# Fitting a nanobody to an Alba-like domain

How can a binder cover exposed hydrocarbon while satisfying the charges around it? That is the problem at this site on an Alba-like DNA/RNA-binding protein from candidate division MSBL1, where greasy helical side chains lie among acidic and basic ones.

The target sequence: MEEIRIGEKSKGEYISAVLWAFRNSHDSVVVAGLGTRISKSFDIVGEVVETLDNVEKKNSETFEKEGVPGIRITLSKREVEK

The starting nanobody: QVQLVESGGGSVQAGGSLRLSCAASGRTSSLKVMAWFRQAPGKERENVAVILLRLGKTYYAESVKGRFTISRDNAKNTVYLQMNSLKPEDTAVYYCAAATRLTDQWFSEELYDYWGQGTQVTVSS

Structure prediction before any mutation:
């Protein structure tokens, strides 16, 4: 499962990375954001789901790293009706 | 329904440039992606360039990267293909294509529901 950890790069760069991961036959991608990057992580996921009709948000799970809250958002391909 | 009309094809010597246009009409507000494909004689039709309309993201076949640019007119649903440094192997019929749905398979011609009639590009050495 491919994981993309959100950092200082632009939102567009992360969106491109997620699109690239799905194009390369990954069935699921995790977008992970720590602390102040949680909001950015949801923005990226929202844009990907709006862009790709065959991708959906499966779940989101909170976590902590060294006392800092974070989010892991799982995106997966679904079968698209013909 | 959506109609696509290509223009701008023609003959040019190697090293030259051409600019193709694709005008979309009809129910164009539902379009999510537009692309250029090409078919050389005796070959399968292949993707050349793609533009994801919501994001403005562009993608290219490896054989044309750095030479071709897909773009669009913000005022109309018109898409362009700027072709620079043309080679004889670029000789083909070029087709505009569009779809109202988008998946990660944006290079696949099965994604595209609407097609233009094609415009001939001939590059002589």
């Amino acid at each position: 499962m491919e994981e993309i950890r959100i950092g200082e790069k632009s939102k567009g760069e992360y969106i491109s990375a997620v699109l690239w991961a799905f194009r390369n036959s990954h069935d699921s991608v995790v977008v992970a954001g720590l602390g102040t990057r949680i909001s950015k992580s949801f923005d990226i996921v929202g844009e990907v789901v709006e862009t790709l009709d065959n991708v959906e948000k499966k779940n989101s799970e909170t976590f902590e790293k060294e006392g800092v809250p974070g989010i892991r958002i799982t995106l997966s391909k679904r079968e698209v009706e013909k | 329904q959506v109609q696509l009309v290509e223009s701008g094809g023609g003959s040019v010597q190697a090293g030259g440039s051409l600019r193709l246009s694709c005008a979309a009409s009809g129910r164009t507000s539902s379009l999510k992606v537009m692309a250029w494909f090409r078919q050389a004689p005796g070959k399968e039709r292949e993707n050349v360039a793609v533009i994801l309309l919501r994001l403005g993201k562009t993608y290219y076949a490896e054989s044309v990267k750095g030479r071709f640019t897909i773009s669009r007119d913000n005022a109309k649903n018109t898409v362009y293909l700027q072709m620079n440094s043309l080679k004889p192997e670029d000789t083909a019929v070029y087709y505009c294509a569009a779809a109202t749905r988008l998946t990660d398979q944006w290079f696949s011609e099965e994604l595209y529901d609407y097609w233009g009639q094609g415009t001939q590009v001939t590059v002589s050495s």

All structures and outcomes here are computed, and no experiment supports them. Numbering runs sequentially along each chain, without an antibody scheme. Each candidate makes a swap in the reference, the best design so far, and is compared with it.

## 1. K57M

What happens when this CDR2 lysine becomes methionine? The candidate is predicted to bind more tightly and becomes the reference. Lysine hydrogen-bonds to target S16 and the backbone of G12, whereas methionine lies against target I15, S16 and L19. Covering this largely nonpolar helix face seems worth more than the lost hydrogen bonds.

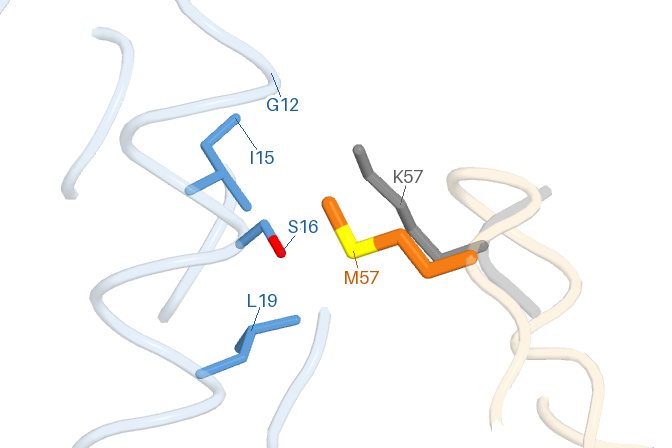
K57M beside target G12, I15, S16 and L19, with the old side chain gray, the new one orange and target residues blue. Each close-up shows one of several predicted models, with close polar atoms joined by dashes; only those that persist from model to model count as bonds in the text.

## 2. R101S

How does a small serine compare with arginine in CDR3? Predicted binding is essentially unchanged, so the reference stays. Both residues only graze target D53, suggesting that arginine's charge contributes little. A new hydrogen bond from the backbone of binder E110 to target K82 brings no evident gain.

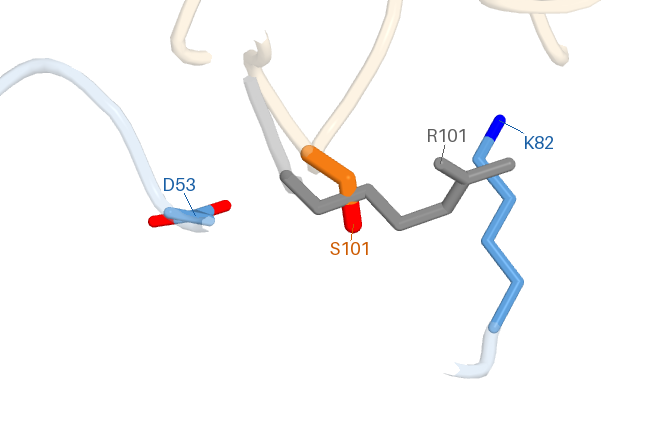
R101S with target D53 and K82.

## 3. W106E

What follows from replacing a CDR3 tryptophan with glutamate? The swap is predicted to be severely damaging and is dropped. Tryptophan rests against target L19 and R23, but with glutamate the complex has no reliable placement. Although an acid could in principle pair with arginine, it probably makes a poor cover for the neighboring leucine.

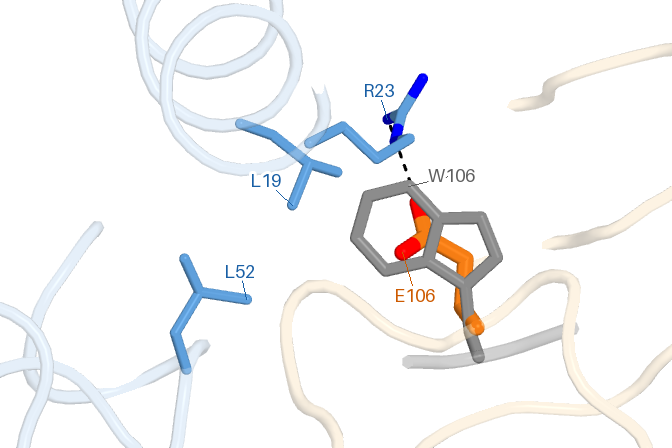
W106E with target L19, R23 and L52.

## 4. K32L

How does leucine fare in place of this CDR1 lysine? The candidate is a far poorer predicted binder, and K32 stays. Lysine forms a salt bridge with target D53, while leucine finds no lasting contact. Binder L102 also loses touch with target T51, so the charge pair may help seat CDR3 as well.

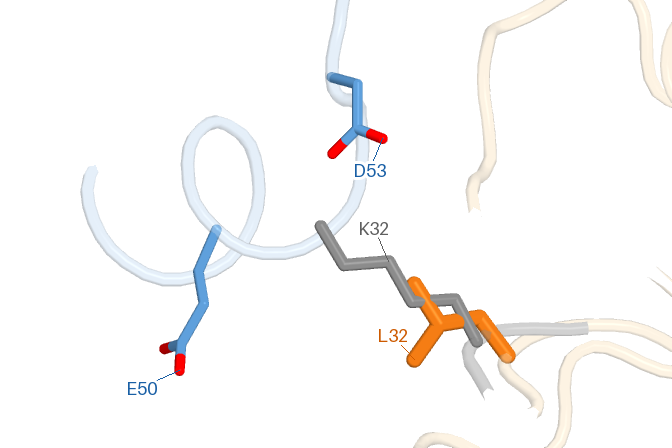
K32L with target E50 and D53.

## 5. L102Y

What does tyrosine do at this CDR3 position? The design is predicted to bind much more weakly, and the swap is discarded. Leucine nestles against target T51 and L52 while its backbone hydrogen-bonds to D53. With tyrosine, no dependable binding arrangement emerges, leaving it unclear whether the ring or its hydroxyl is responsible.

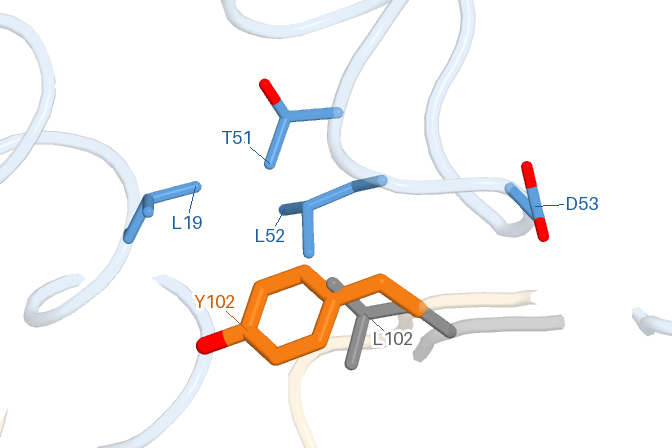
L102Y with target L19, T51, L52 and D53.

## 6. D104E

What difference does one extra methylene make to this CDR3 acid? It is predicted to be advantageous, and E104 joins M57 in the reference. Glutamate keeps aspartate's contact with target F22, hydrogen bond to N54 and salt bridge with K77. It adds packing against target R23 and K77, and its backbone hydrogen-bonds to R23. The longer reach apparently improves the fit, although binder L102 loses contact with target L52.

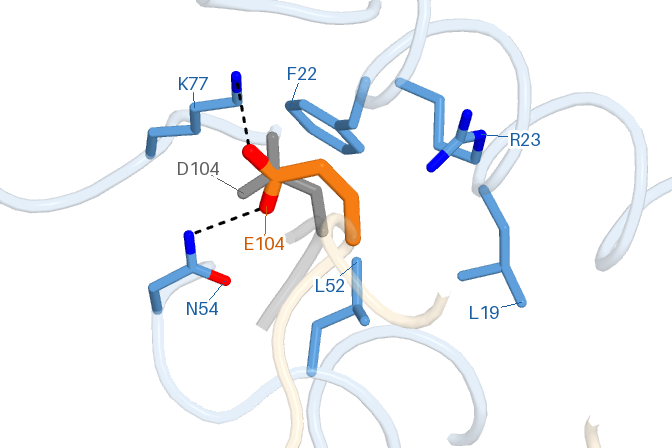
D104E with target F22, R23, N54 and K77.

## 7. L102F

How does phenylalanine compare with leucine here? It is predicted to be tolerated, without displacing the reference. The ring touches target T51 and L52, and the backbone bonds to D53 persist. Elsewhere, binder K32 and Y59 gain hydrogen bonds while R54 and M57 lose some packing. Since a ring fits, tyrosine's hydroxyl looks the likelier problem, though that candidate had a slightly different reference.

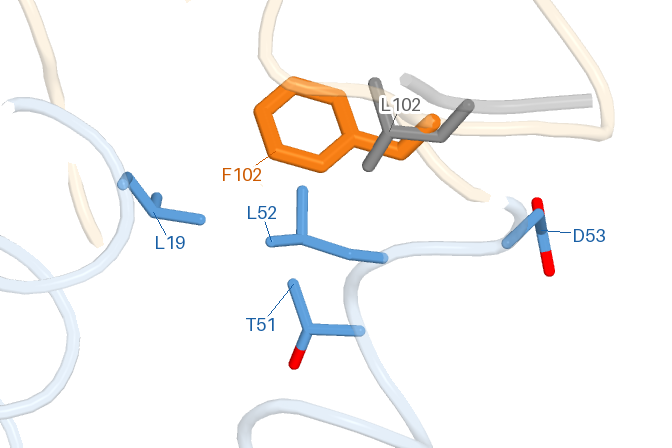
L102F with target T51, L52 and D53.

## 8. E104V

What happens when the glutamate becomes a branched hydrocarbon? The candidate is a poorer predicted binder, so E104 remains. Valine contacts target F22, R23 and L52 and keeps the backbone bond to R23, while binder L102 regains target L52. However, the hydrogen bond to target N54 and the salt bridge with K77 disappear, and nonpolar contact apparently cannot replace them.

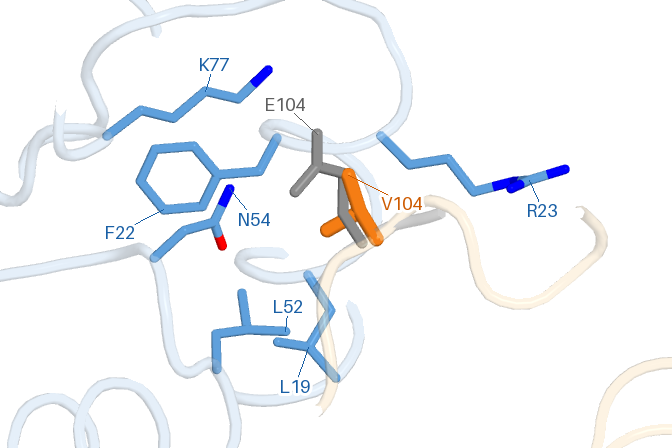
E104V with target F22, R23, L52, N54 and K77.

## 9. L102V

How does a smaller side chain fare at position 102? Predicted binding holds level, and leucine is kept. Valine gives up the contact with target T51 but preserves the backbone hydrogen bonds to D53. Leucine, phenylalanine and valine all share those bonds, suggesting that they matter more than the size of the nonpolar side chain.

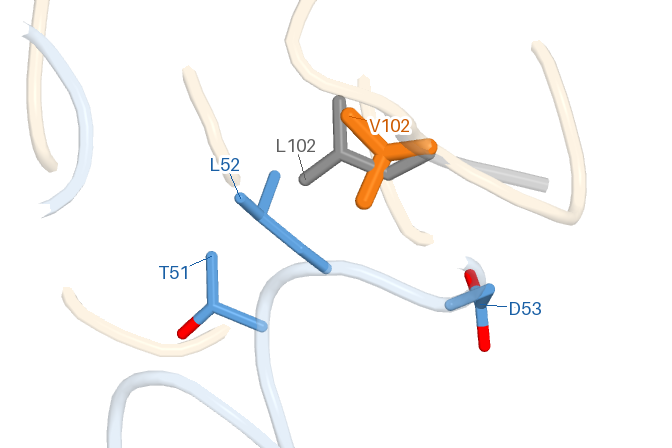
L102V with target T51, L52 and D53.

## 10. R101F

What does an aromatic ring do in place of this arginine? The result is a better predicted binder, and F101 enters the reference. Arginine only brushes target D53 and V80, whereas phenylalanine settles against both. Binder K32 also gains a hydrogen bond to the backbone of target E50, and binder D113 a salt bridge with target K82. Because serine made no difference, the benefit probably comes from adding the ring more than from removing the charge.

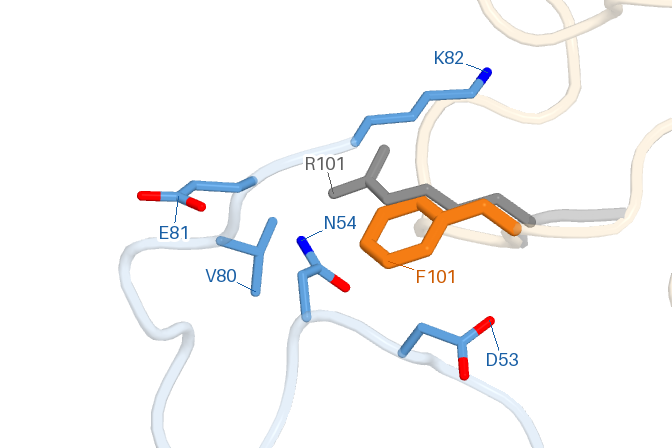
R101F with target D53, V80 and K82.

## 11. L55I

What follows from moving the branch point of this CDR2 side chain? The swap is predicted to be neutral, and L55 stays. Leucine sits against target I15 and E47, while isoleucine makes only glancing contact with I15, L19, E47 and T51. Binder L102 regains target L52, which may offset the looser fit.

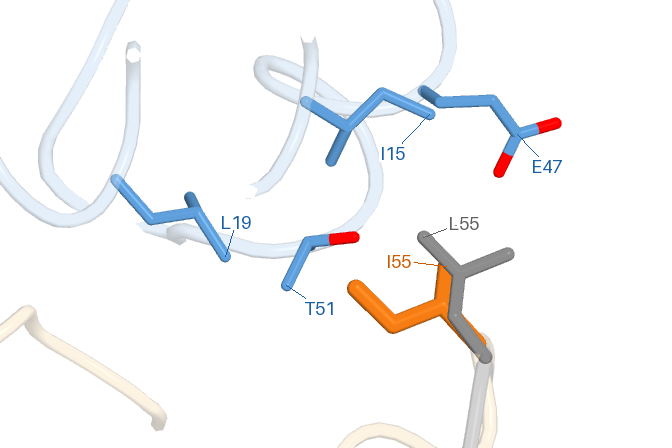
L55I with target I15, L19, E47 and T51.

## 12. W106L

How does leucine compare with the tryptophan? It is predicted to be tolerated, with no gain to carry forward. Leucine keeps contact with target L19 but not R23, while binder Y59 now touches target L19 and hydrogen-bonds to S16. Set beside the glutamate candidate, this suggests that nonpolar cover for L19 matters more than an aromatic ring.

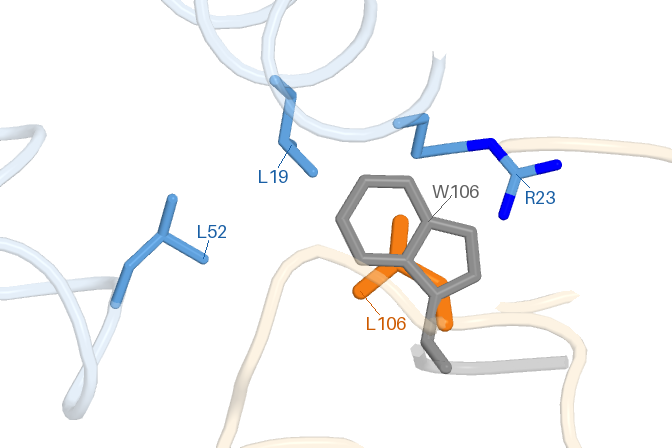
W106L with target L19, R23 and L52.

## 13. D113S

What happens when this CDR3 aspartate becomes serine? Predicted binding is about the same, and the reference stands. The salt bridge with target K82 vanishes, and serine has no persistent partner. K82 ends the target chain as shown and may be mobile and well hydrated, which would make the pairing worth little.

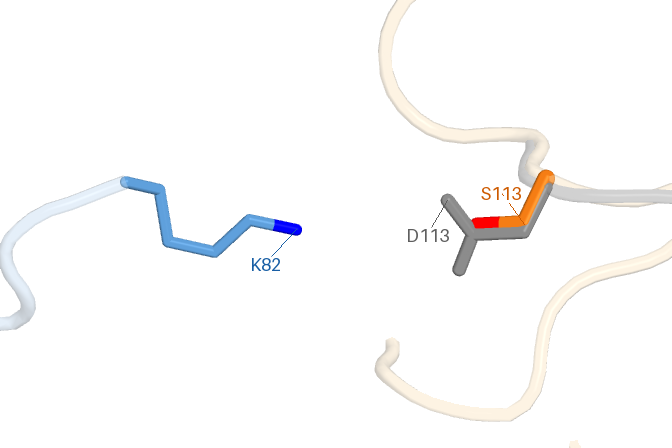
D113S with target K82.

## 14. Y59K

How does lysine fare in place of a CDR2 tyrosine? The swap is predicted to make no real difference and is not adopted. Tyrosine skims target S16 and L19, and lysine skims S16 and W20. Neither engages firmly, as expected of a position at the rim of the interface.

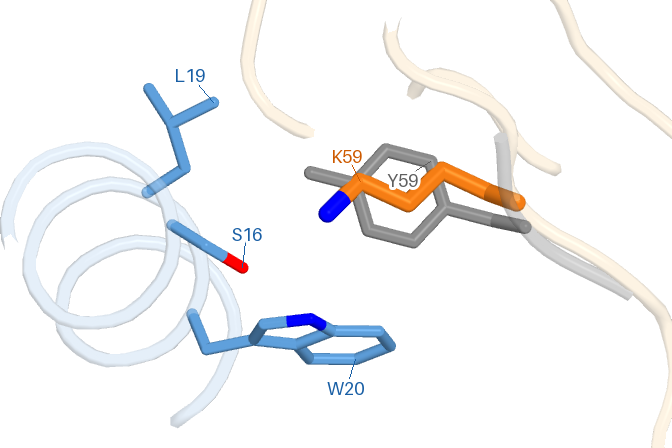
Y59K with target S16, L19 and W20.

## 15. E104D

What does aspartate do at 104 now that F101 is present? The candidate is predicted to bind more weakly, so glutamate stays. Aspartate retains contacts with target F22, N54 and K77, including the salt bridge, but loses both the packing and the backbone bond with R23. Binder K32 also loses its bond to the backbone of target E50. Again, length appears to matter alongside charge.

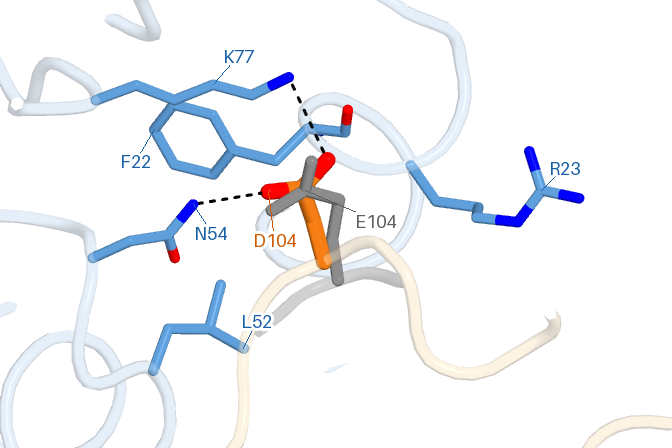
E104D with target F22, R23, N54 and K77.

## 16. L111D

What follows from turning this CDR3 leucine into aspartate? The design is a far poorer predicted binder and is set aside. The backbone hydrogen bond from position 111 to target K82 goes, as does binder D113's salt bridge with that lysine, while binder Y59 gains a bond to target S16. These changes hardly explain so large a drop, since the bridge proved dispensable earlier. Leucine may instead support the shape of CDR3.

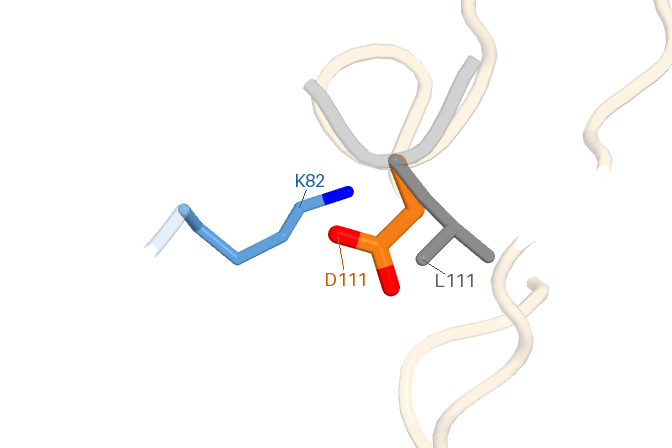
L111D with target K82.

## The resulting design

The best design overall carries K57M+R101F+D104E. It is predicted to bind far more tightly than the starting nanobody, with a confidently modelled interface.

Its sequence: QVQLVESGGGSVQAGGSLRLSCAASGRTSSLKVMAWFRQAPGKERENVAVILLRLGMTYYAESVKGRFTISRDNAKNTVYLQMNSLKPEDTAVYYCAAATFLTEQWFSEELYDYWGQGTQVTVSS

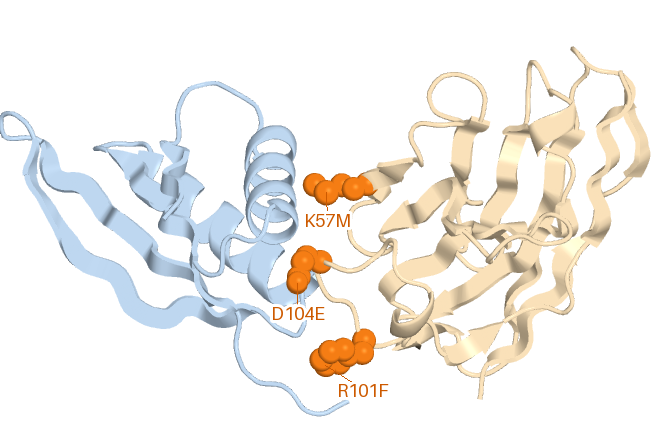
The final complex, with the target pale blue, the binder pale orange and side chains that differ from the start as orange spheres.

## What this target wants

The predictions favor nonpolar cover combined with well-placed charges. On the binder, that means methionine at 57 against the target helix around G12 and I15, phenylalanine at 101 over target D53 and V80, and tryptophan or leucine at 106 against target L19. Binder position 102 accepts leucine, phenylalanine or valine, with its backbone bonded to target D53.

Among charges, they favor binder K32 paired with target D53, and binder E104, which reaches target R23, N54 and K77. Binder R54 also pairs with target E47, though no swap tests its value. Binder positions 55, 59 and 113 tolerate the alternatives tried.

The predictions argue against glutamate at binder position 106, aspartate in place of leucine at 111, tyrosine at 102, leucine at 32, and either shortening the acid at 104 or trading it for valine.